# Editing a nanobody against a Panacea domain protein

A helical tyrosine, flanked by a glutamate and a leucine, lies near the end of the target's chain. The target is a Panacea domain-containing protein from Bacillaceae, possibly one domain of it, and the binder is a nanobody. Every complex here is modeled, and every outcome is a prediction rather than a measurement.

Target: MYEALMIAFYFINRSVPNTNESVTNLKLQKLLYYAQGFYIARHPNRELLFPDTIEAWVHGPVVPNVYRHFSNYKYHDIVEQHEVNIAPEDIEVLDMVWETFRNFSGKELERITHQEEPWLNARNNLAWHQYSNTPIDPYFIADYFEREYLGGV

Starting nanobody: DVQLVESGGGLVHPGGSLRLSCAASGRTSTTQAMGWFRQAPGKDREFVAAIKFLFGRTYYADSVQGRFTISRDNDKNSVYLQMNSLKPEDTAVYYCAASRLFIGVRDESKYDYWGRGTQVTVSS

The predicted pose of the binder on its target:
């Protein structure tokens, strides 16, 4: 299990600034959401990738402590490089997430997550613009991904 | 934009086989699924098969399960529909479609790009 910030640094290291493969704070939050859900869904014991809470904000799933860490970038690309200590088997899942989503903007990923049950259920019929800190259950995310990405119709 | 070009349609006797191809070009890097739909004269367009690019999971309409196989060539941005044991009721225009979404692969409204279609006719 890693801190979510360590996982965030891994994705930031993969960023190609000023291209479709750049990482903004918005995109980073969506990458963390997908990483957590896919990690649990593929892990035999359904272990968490990170213990940090994912919340259903107006702009989609967010890991608040990571969001605040990078808030000084606002909407701009995050341009940092970090040493990370992640086991090779866990990197495989992170690489799958990166390869799948690297060409999406944060705005495109926001729109996709707005159509997915984890965010929709946590919003519980709130108006589109209503502020909410409602946690998203990471096991609900994993169950949804298993059904919709790994085996469902 | 993504451009889709179908090929491989034609006339075939019942019990025969055809292989449809769909070549995708343009901005294909965000495509997450491709599928085949068909429309017979006077009927609504219906789902046939789809493949999600993540893990290569495949999906089929009940009417084609076990007879049709969808596959993907990752290097060529192409998908194929192998149609075996063809029946007269398989006669239709077959459309290739591509989606940027990971959900609702059976739902035609989730597909962003469409080919022009290729005719498949199964007749004696």
């Amino acid at each position: 299990m890693y801190e979510a910030l360590m996982i965030a640094f891994y994705f930031i290291n993969r960023s190609v600034p000023n291209t479709n493969e750049s990482v903004t704070n918005l995109k980073l939050q969506k990458l963390l959401y997908y990483a957590q859900g896919f990690y649990i869904a593929r892990h035999p014991n359904r272990e968490l990738l990170f213990p940090d809470t994912i919340e259903a904000w107006v702009h989609g799933p967010v890991v608040p402590n990571v969001y605040r860490h990078f808030s000084n970038y606002k909407y701009h690309d995050i341009v940092e490089q970090h040493e990370v200590n992640i086991a090779p088997e866990d990197i495989e899942v992170l690489d799958m997430v990166w390869e799948t989503f690297r060409n999406f903007s944060g705005k495109e990923l926001e729109r996709i997550t707005h159509q997915e049950e984890p965010w929709l259920n946590a919003r519980n019929n709130l108006a589109w613009h209503q502020y909410s800190n409602t946690p998203i259950d990471p096991y609900f995310i994993a169950d949804y991904f298993e059904r919709e990405y790994l085996g469902g119709v | 934009d993504v451009q889709l070009v179908e090929s491989g349609g034609g006339l075939v006797h019942p019990g025969g086989s055809l292989r449809l191809s769909c070549a995708a070009s343009g901005r294909t890097s965000t495509t997450q699924a491709m599928g085949w739909f068909r429309q017979a004269p006077g009927k609504d367009r219906e789902f046939v098969a789809a493949i999600k690019f993540l893990f290569g999971r495949t999906y089929y309409a009940d009417s084609v399960q076990g007879r049709f196989t969808i596959s993907r060539d990752n290097d060529k941005n192409s998908v194929y529909l192998q149609m075996n044991s063809l029946k007269p009721e398989d006669t239709a225009v077959y459309y290739c479609a591509a989606s940027r979404l990971f959900i609702g692969v059976r739902d035609e409204s989730k597909y962003d790009y469409w080919g022009r279609g290729t005719q498949v006719t199964v007749s004696s």

Numbering is sequential along each chain and follows no antibody scheme. Edits are always to the binder, whose binding loops are CDR1, CDR2 and CDR3. Each trial is compared with the baseline, the best design so far.

## Trial 1

What does R100->Q do in CDR3, given a starting design with no reliable pose and so no contacts to assign?

It ranks higher and becomes the baseline. Q100 hydrogen-bonds to target R111. A neutral amide probably suits that positive neighbor better than another arginine.

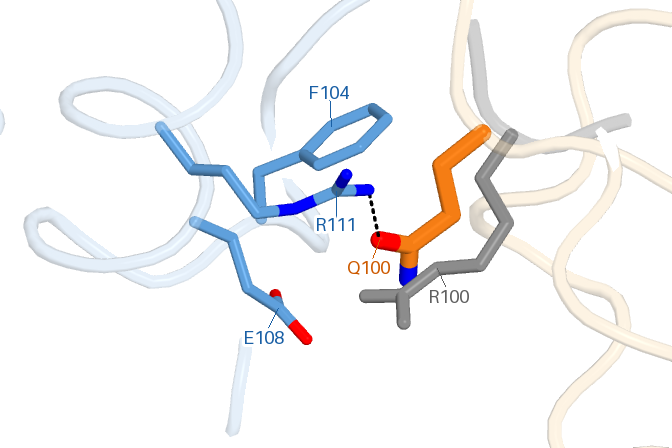
R100->Q near target F104, E108 and R111, with the old side chain gray, the new one orange and target residues blue. In every panel, a dashed line is a polar contact in that particular model; some don't hold up in repeat predictions, and the text doesn't count them.

## Trial 2

Binder L101 rests on target Q115, and binder F102 on target T100, F101 and Y149. How do L101->D and F102->L fare together?

The pair ranks lower and is dropped. The model finds no dependable pose. Aspartate may be a poor substitute for a packing leucine, but this trial cannot separate the edits.

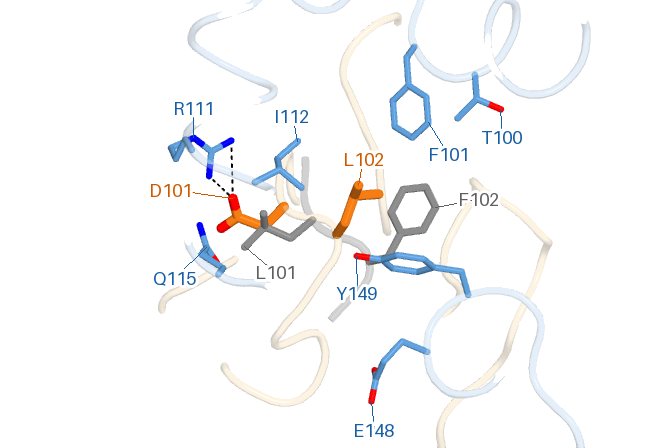
L101->D and F102->L near target T100, F101, Q115 and Y149.

## Trial 3

What about F102->A alone, removing the ring that touches target T100, F101 and Y149?

It is predicted to be beneficial and is kept. A102 retains only the Y149 contact, and binder F55 loses its own contact with that tyrosine. However, binder Q32 now bonds to the target's T100 backbone, while binder L54 and Y59 reach target M96 and G152, respectively. Removing the ring may let the loops settle differently.

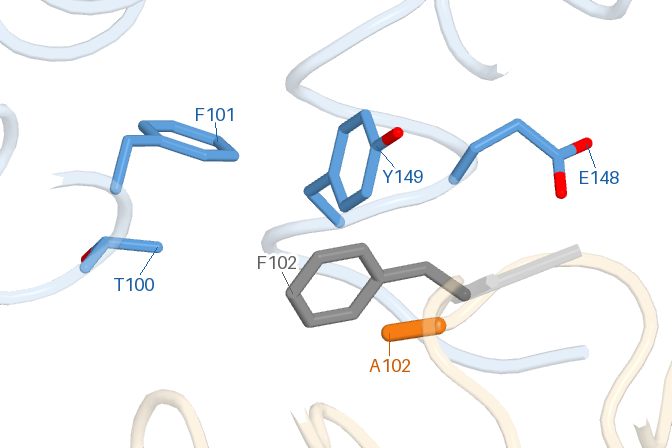
F102->A beside target T100, F101, E148 and Y149.

## Trial 4

In CDR2, F55 lies against target L150. What follows from F55->R?

The design ranks far higher and becomes the baseline. R55 still packs on L150, as arginine's long hydrocarbon stem allows. Binder K52 gains a salt bridge to target E148, and binder L54 meets target Y149. Binder Q32 loses its backbone bond, and Y59 leaves target G152 and V153. The benefit may come from this rearrangement.

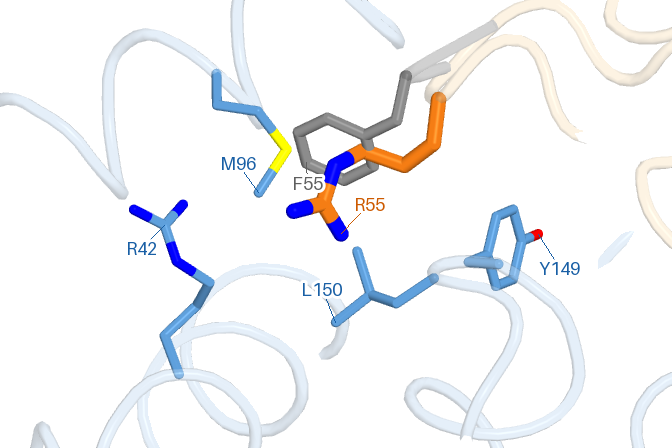
F55->R among target R42, M96, Y149 and L150.

## Trial 5

In CDR1, R27 bonds to the target's N103 backbone and forms a salt bridge with target E108, while T30 touches target N103 and F104. What do R27->H and T30->M do?

They rank far worse and are discarded. No reliable pose remains. A shorter, mostly neutral histidine is unlikely to preserve the salt bridge, though methionine's bulk could also contribute.

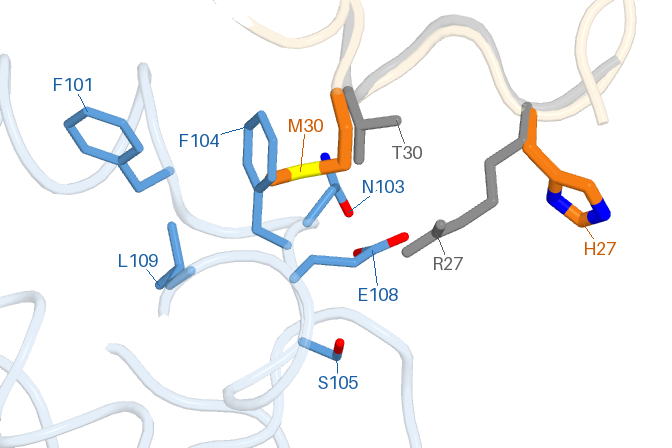
R27->H and T30->M laid onto the earlier design's pose, near target N103, F104 and E108.

## Trial 6

Binder Q32 contacts target F104, and binder A102 contacts target Y149. How does Q32->L with A102->H compare?

The pair is predicted to be neutral, so the baseline stays. L32 keeps the F104 contact. H102 hydrogen-bonds to target E116, Y144 and Y149, and binder R55 bonds to the target's L150 backbone, but binder I103 leaves target E148. The new bonds may only repay the cost of taking polar groups out of water.

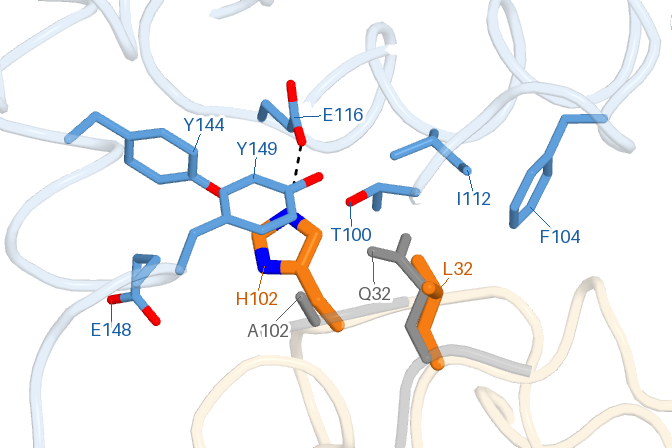
Q32->L and A102->H with target F104, E116, Y144 and Y149.

## Trial 7

In CDR3, I103 sits against target Q115 and E148. What is the effect of I103->Y?

It ranks much lower and is dropped. The tyrosine packs on target E116, E148 and Y149, but binder K52 loses its salt bridge to E148. The large ring plausibly disturbs that pairing.

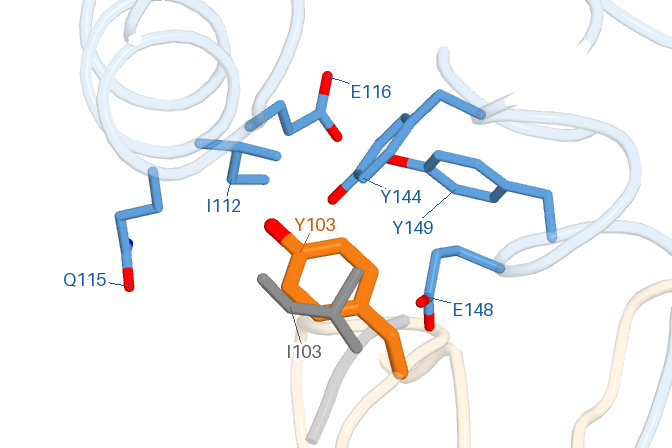
I103->Y among target Q115, E116, E148 and Y149.

## Trial 8

Binder S29 touches target N103, and binder I103 touches target Q115 and E148. What happens with S29->N and I103->S?

Together they are predicted to boost binding, and both carry forward. N29 adds a hydrogen bond to target N103. Binder S103 bonds to target Y144 and still touches E148. Both seem suited to their polar surroundings, but neither can take sole credit.

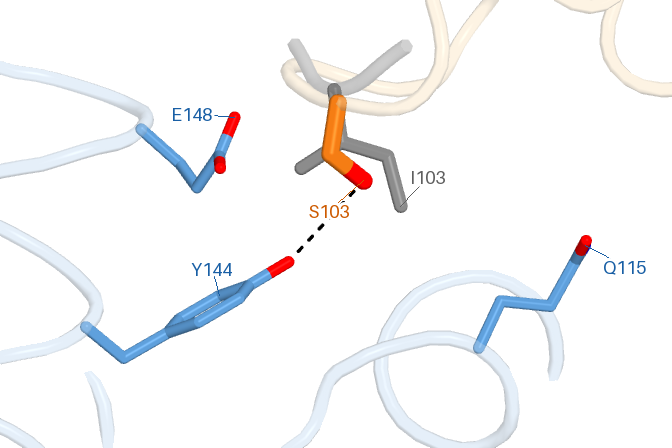
I103->S beside target Q115, Y144 and E148.

## Trial 9

N29 both packs against and hydrogen-bonds to target N103. Where does N29->T rank?

It ranks about level, and asparagine stays. Threonine keeps the packing without the bond, suggesting that this bond adds little.

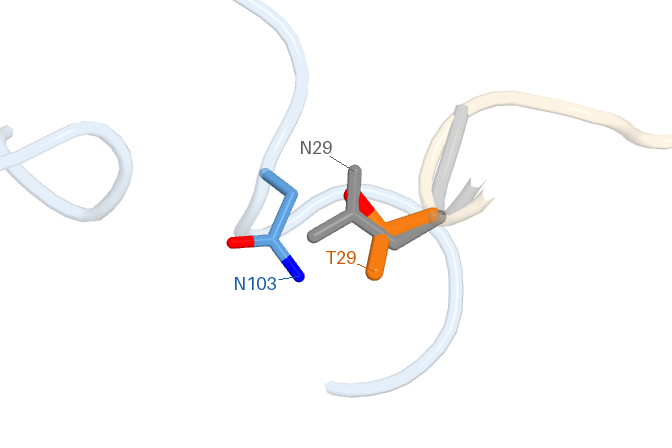
N29->T next to target N103.

## Trial 10

What does R27->W do to the residue that holds the target's N103 backbone and E108?

It is predicted to diminish binding and is rejected. W27 makes no lasting target contact, and binder N29 loses its bond to target N103. An uncharged ring cannot form the salt bridge, which may help position CDR1.

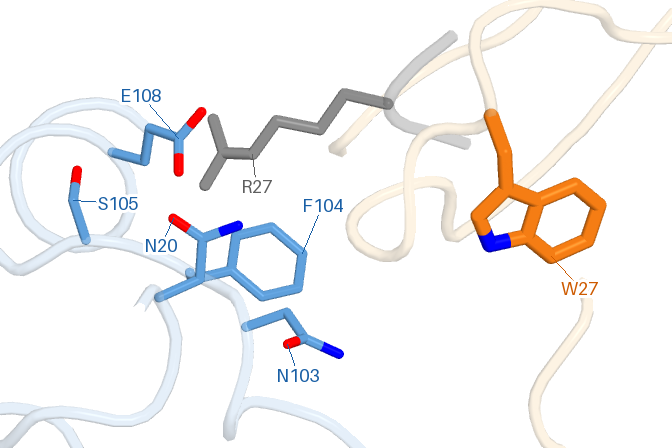
R27->W near target N103, F104, S105 and E108.

## Trial 11

Binder K52 engages target E148 through a salt bridge and a backbone bond. Binder Q100 packs on target F104 and bonds to target E108 and R111. How do K52->R and Q100->R fare?

By the model, this design is far less likely to bind, and it is dropped. It has no trustworthy pose. Repulsion between binder R100 and target R111 would fit trial 1, but the effect of K52->R is not isolated.

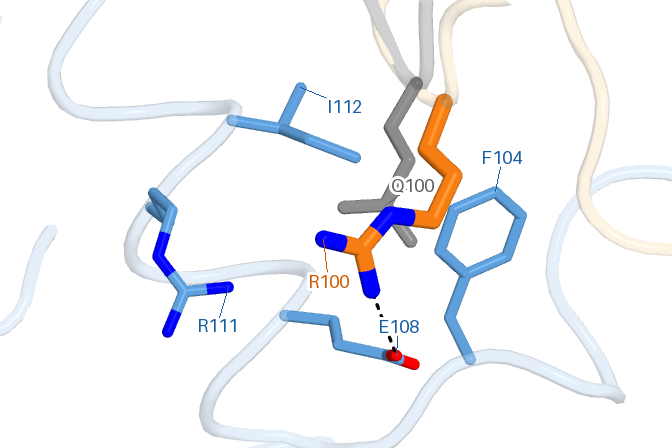
Q100->R with target F104, E108, R111 and I112.

## Trial 12

Q32 lies on target F104. What does Q32->L do by itself?

The ranking is essentially unchanged, and the baseline stays. Leucine touches the same ring, so either side chain apparently supplies enough packing.

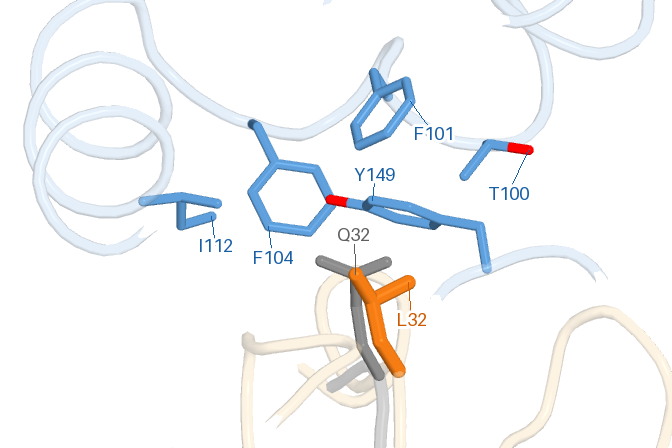
Q32->L near target T100, F101 and F104.

## Trial 13

Binder L101 now packs against target I112 and Q115. What comes of L101->D alone?

It is predicted to be strongly deleterious and is discarded. As in trial 2, no dependable pose emerges. A charged carboxylate is probably costly to bury against isoleucine.

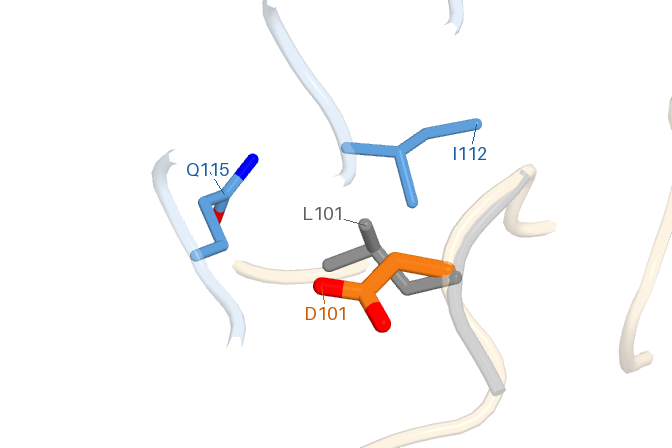
L101->D laid onto the earlier design's pose, beside target I112 and Q115.

## Trial 14

Binder R55 rests on target L150. How does R55->F compare on this baseline?

It ranks worse, so arginine stays. Phenylalanine touches L150 too. The result agrees with trial 4, although the contacts do not explain it.

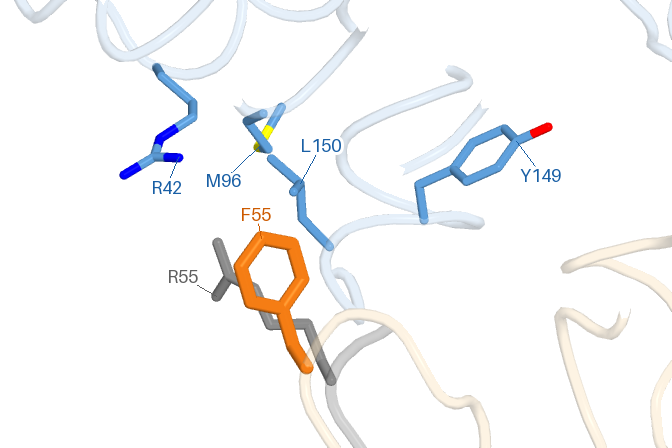
R55->F among target R42, M96, Y149 and L150.

## Trial 15

Binder R27 holds the target's N103 backbone and E108, while Y59 in CDR2 has no consistent target contact. What do R27->M and Y59->N do?

The pair ranks far lower and is dropped. M27 has no stable contact, and binder N29 again loses its bond to target N103. Binder N59 grazes target G152, binder R57 packs on it, and binder K52 bonds to the target's G151 backbone. Losing the salt bridge is a likely cause, as in trial 10, though Y59->N may contribute.

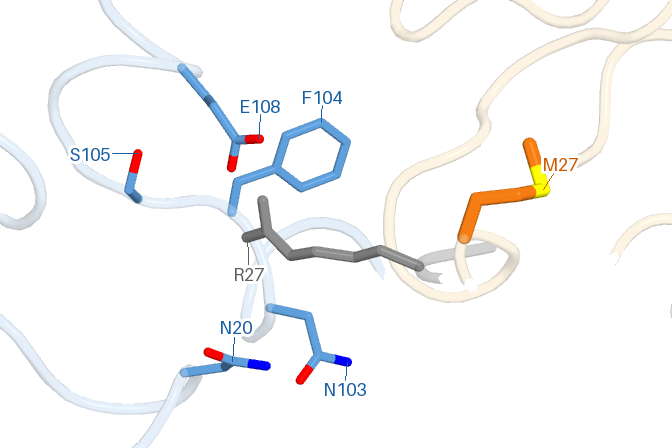
R27->M near target N103, F104, S105 and E108.

## What the target wants

The best design comes from trial 8 and carries S29->N, F55->R, R100->Q, F102->A and I103->S. It ranks far above the start and has a confidently predicted interface.

Final nanobody: DVQLVESGGGLVHPGGSLRLSCAASGRTNTTQAMGWFRQAPGKDREFVAAIKFLRGRTYYADSVQGRFTISRDNDKNSVYLQMNSLKPEDTAVYYCAASQLASGVRDESKYDYWGRGTQVTVSS

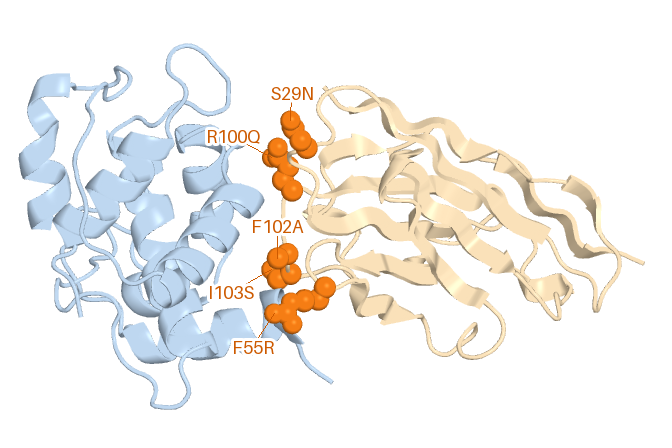
The final complex, with the target pale blue, the binder pale orange and side chains that differ from the start as orange spheres.

Around target N103, F104, E108 and R111, the predictions favor arginine at binder position 27 for the salt bridge and a neutral glutamine at 100. Binder T30 packs here too, while position 29 accepts asparagine or threonine and 32 accepts glutamine or leucine. Target I112 and Q115 are met by the nonpolar binder L101, with binder K110 bonding to Q115.

Around target Y144, E148, Y149 and L150, the favored design pairs binder K52 with the glutamate, packs binder L54 on Y149 and places arginine at 55. Alanine outranks phenylalanine at binder position 102, where histidine also appears tolerated. A small, polar serine fits at 103, though it is tested only alongside another edit.

The predictions argue against replacing the binder's R27 with an uncharged residue, and against phenylalanine at 55, arginine at 100, aspartate at 101 or tyrosine at 103.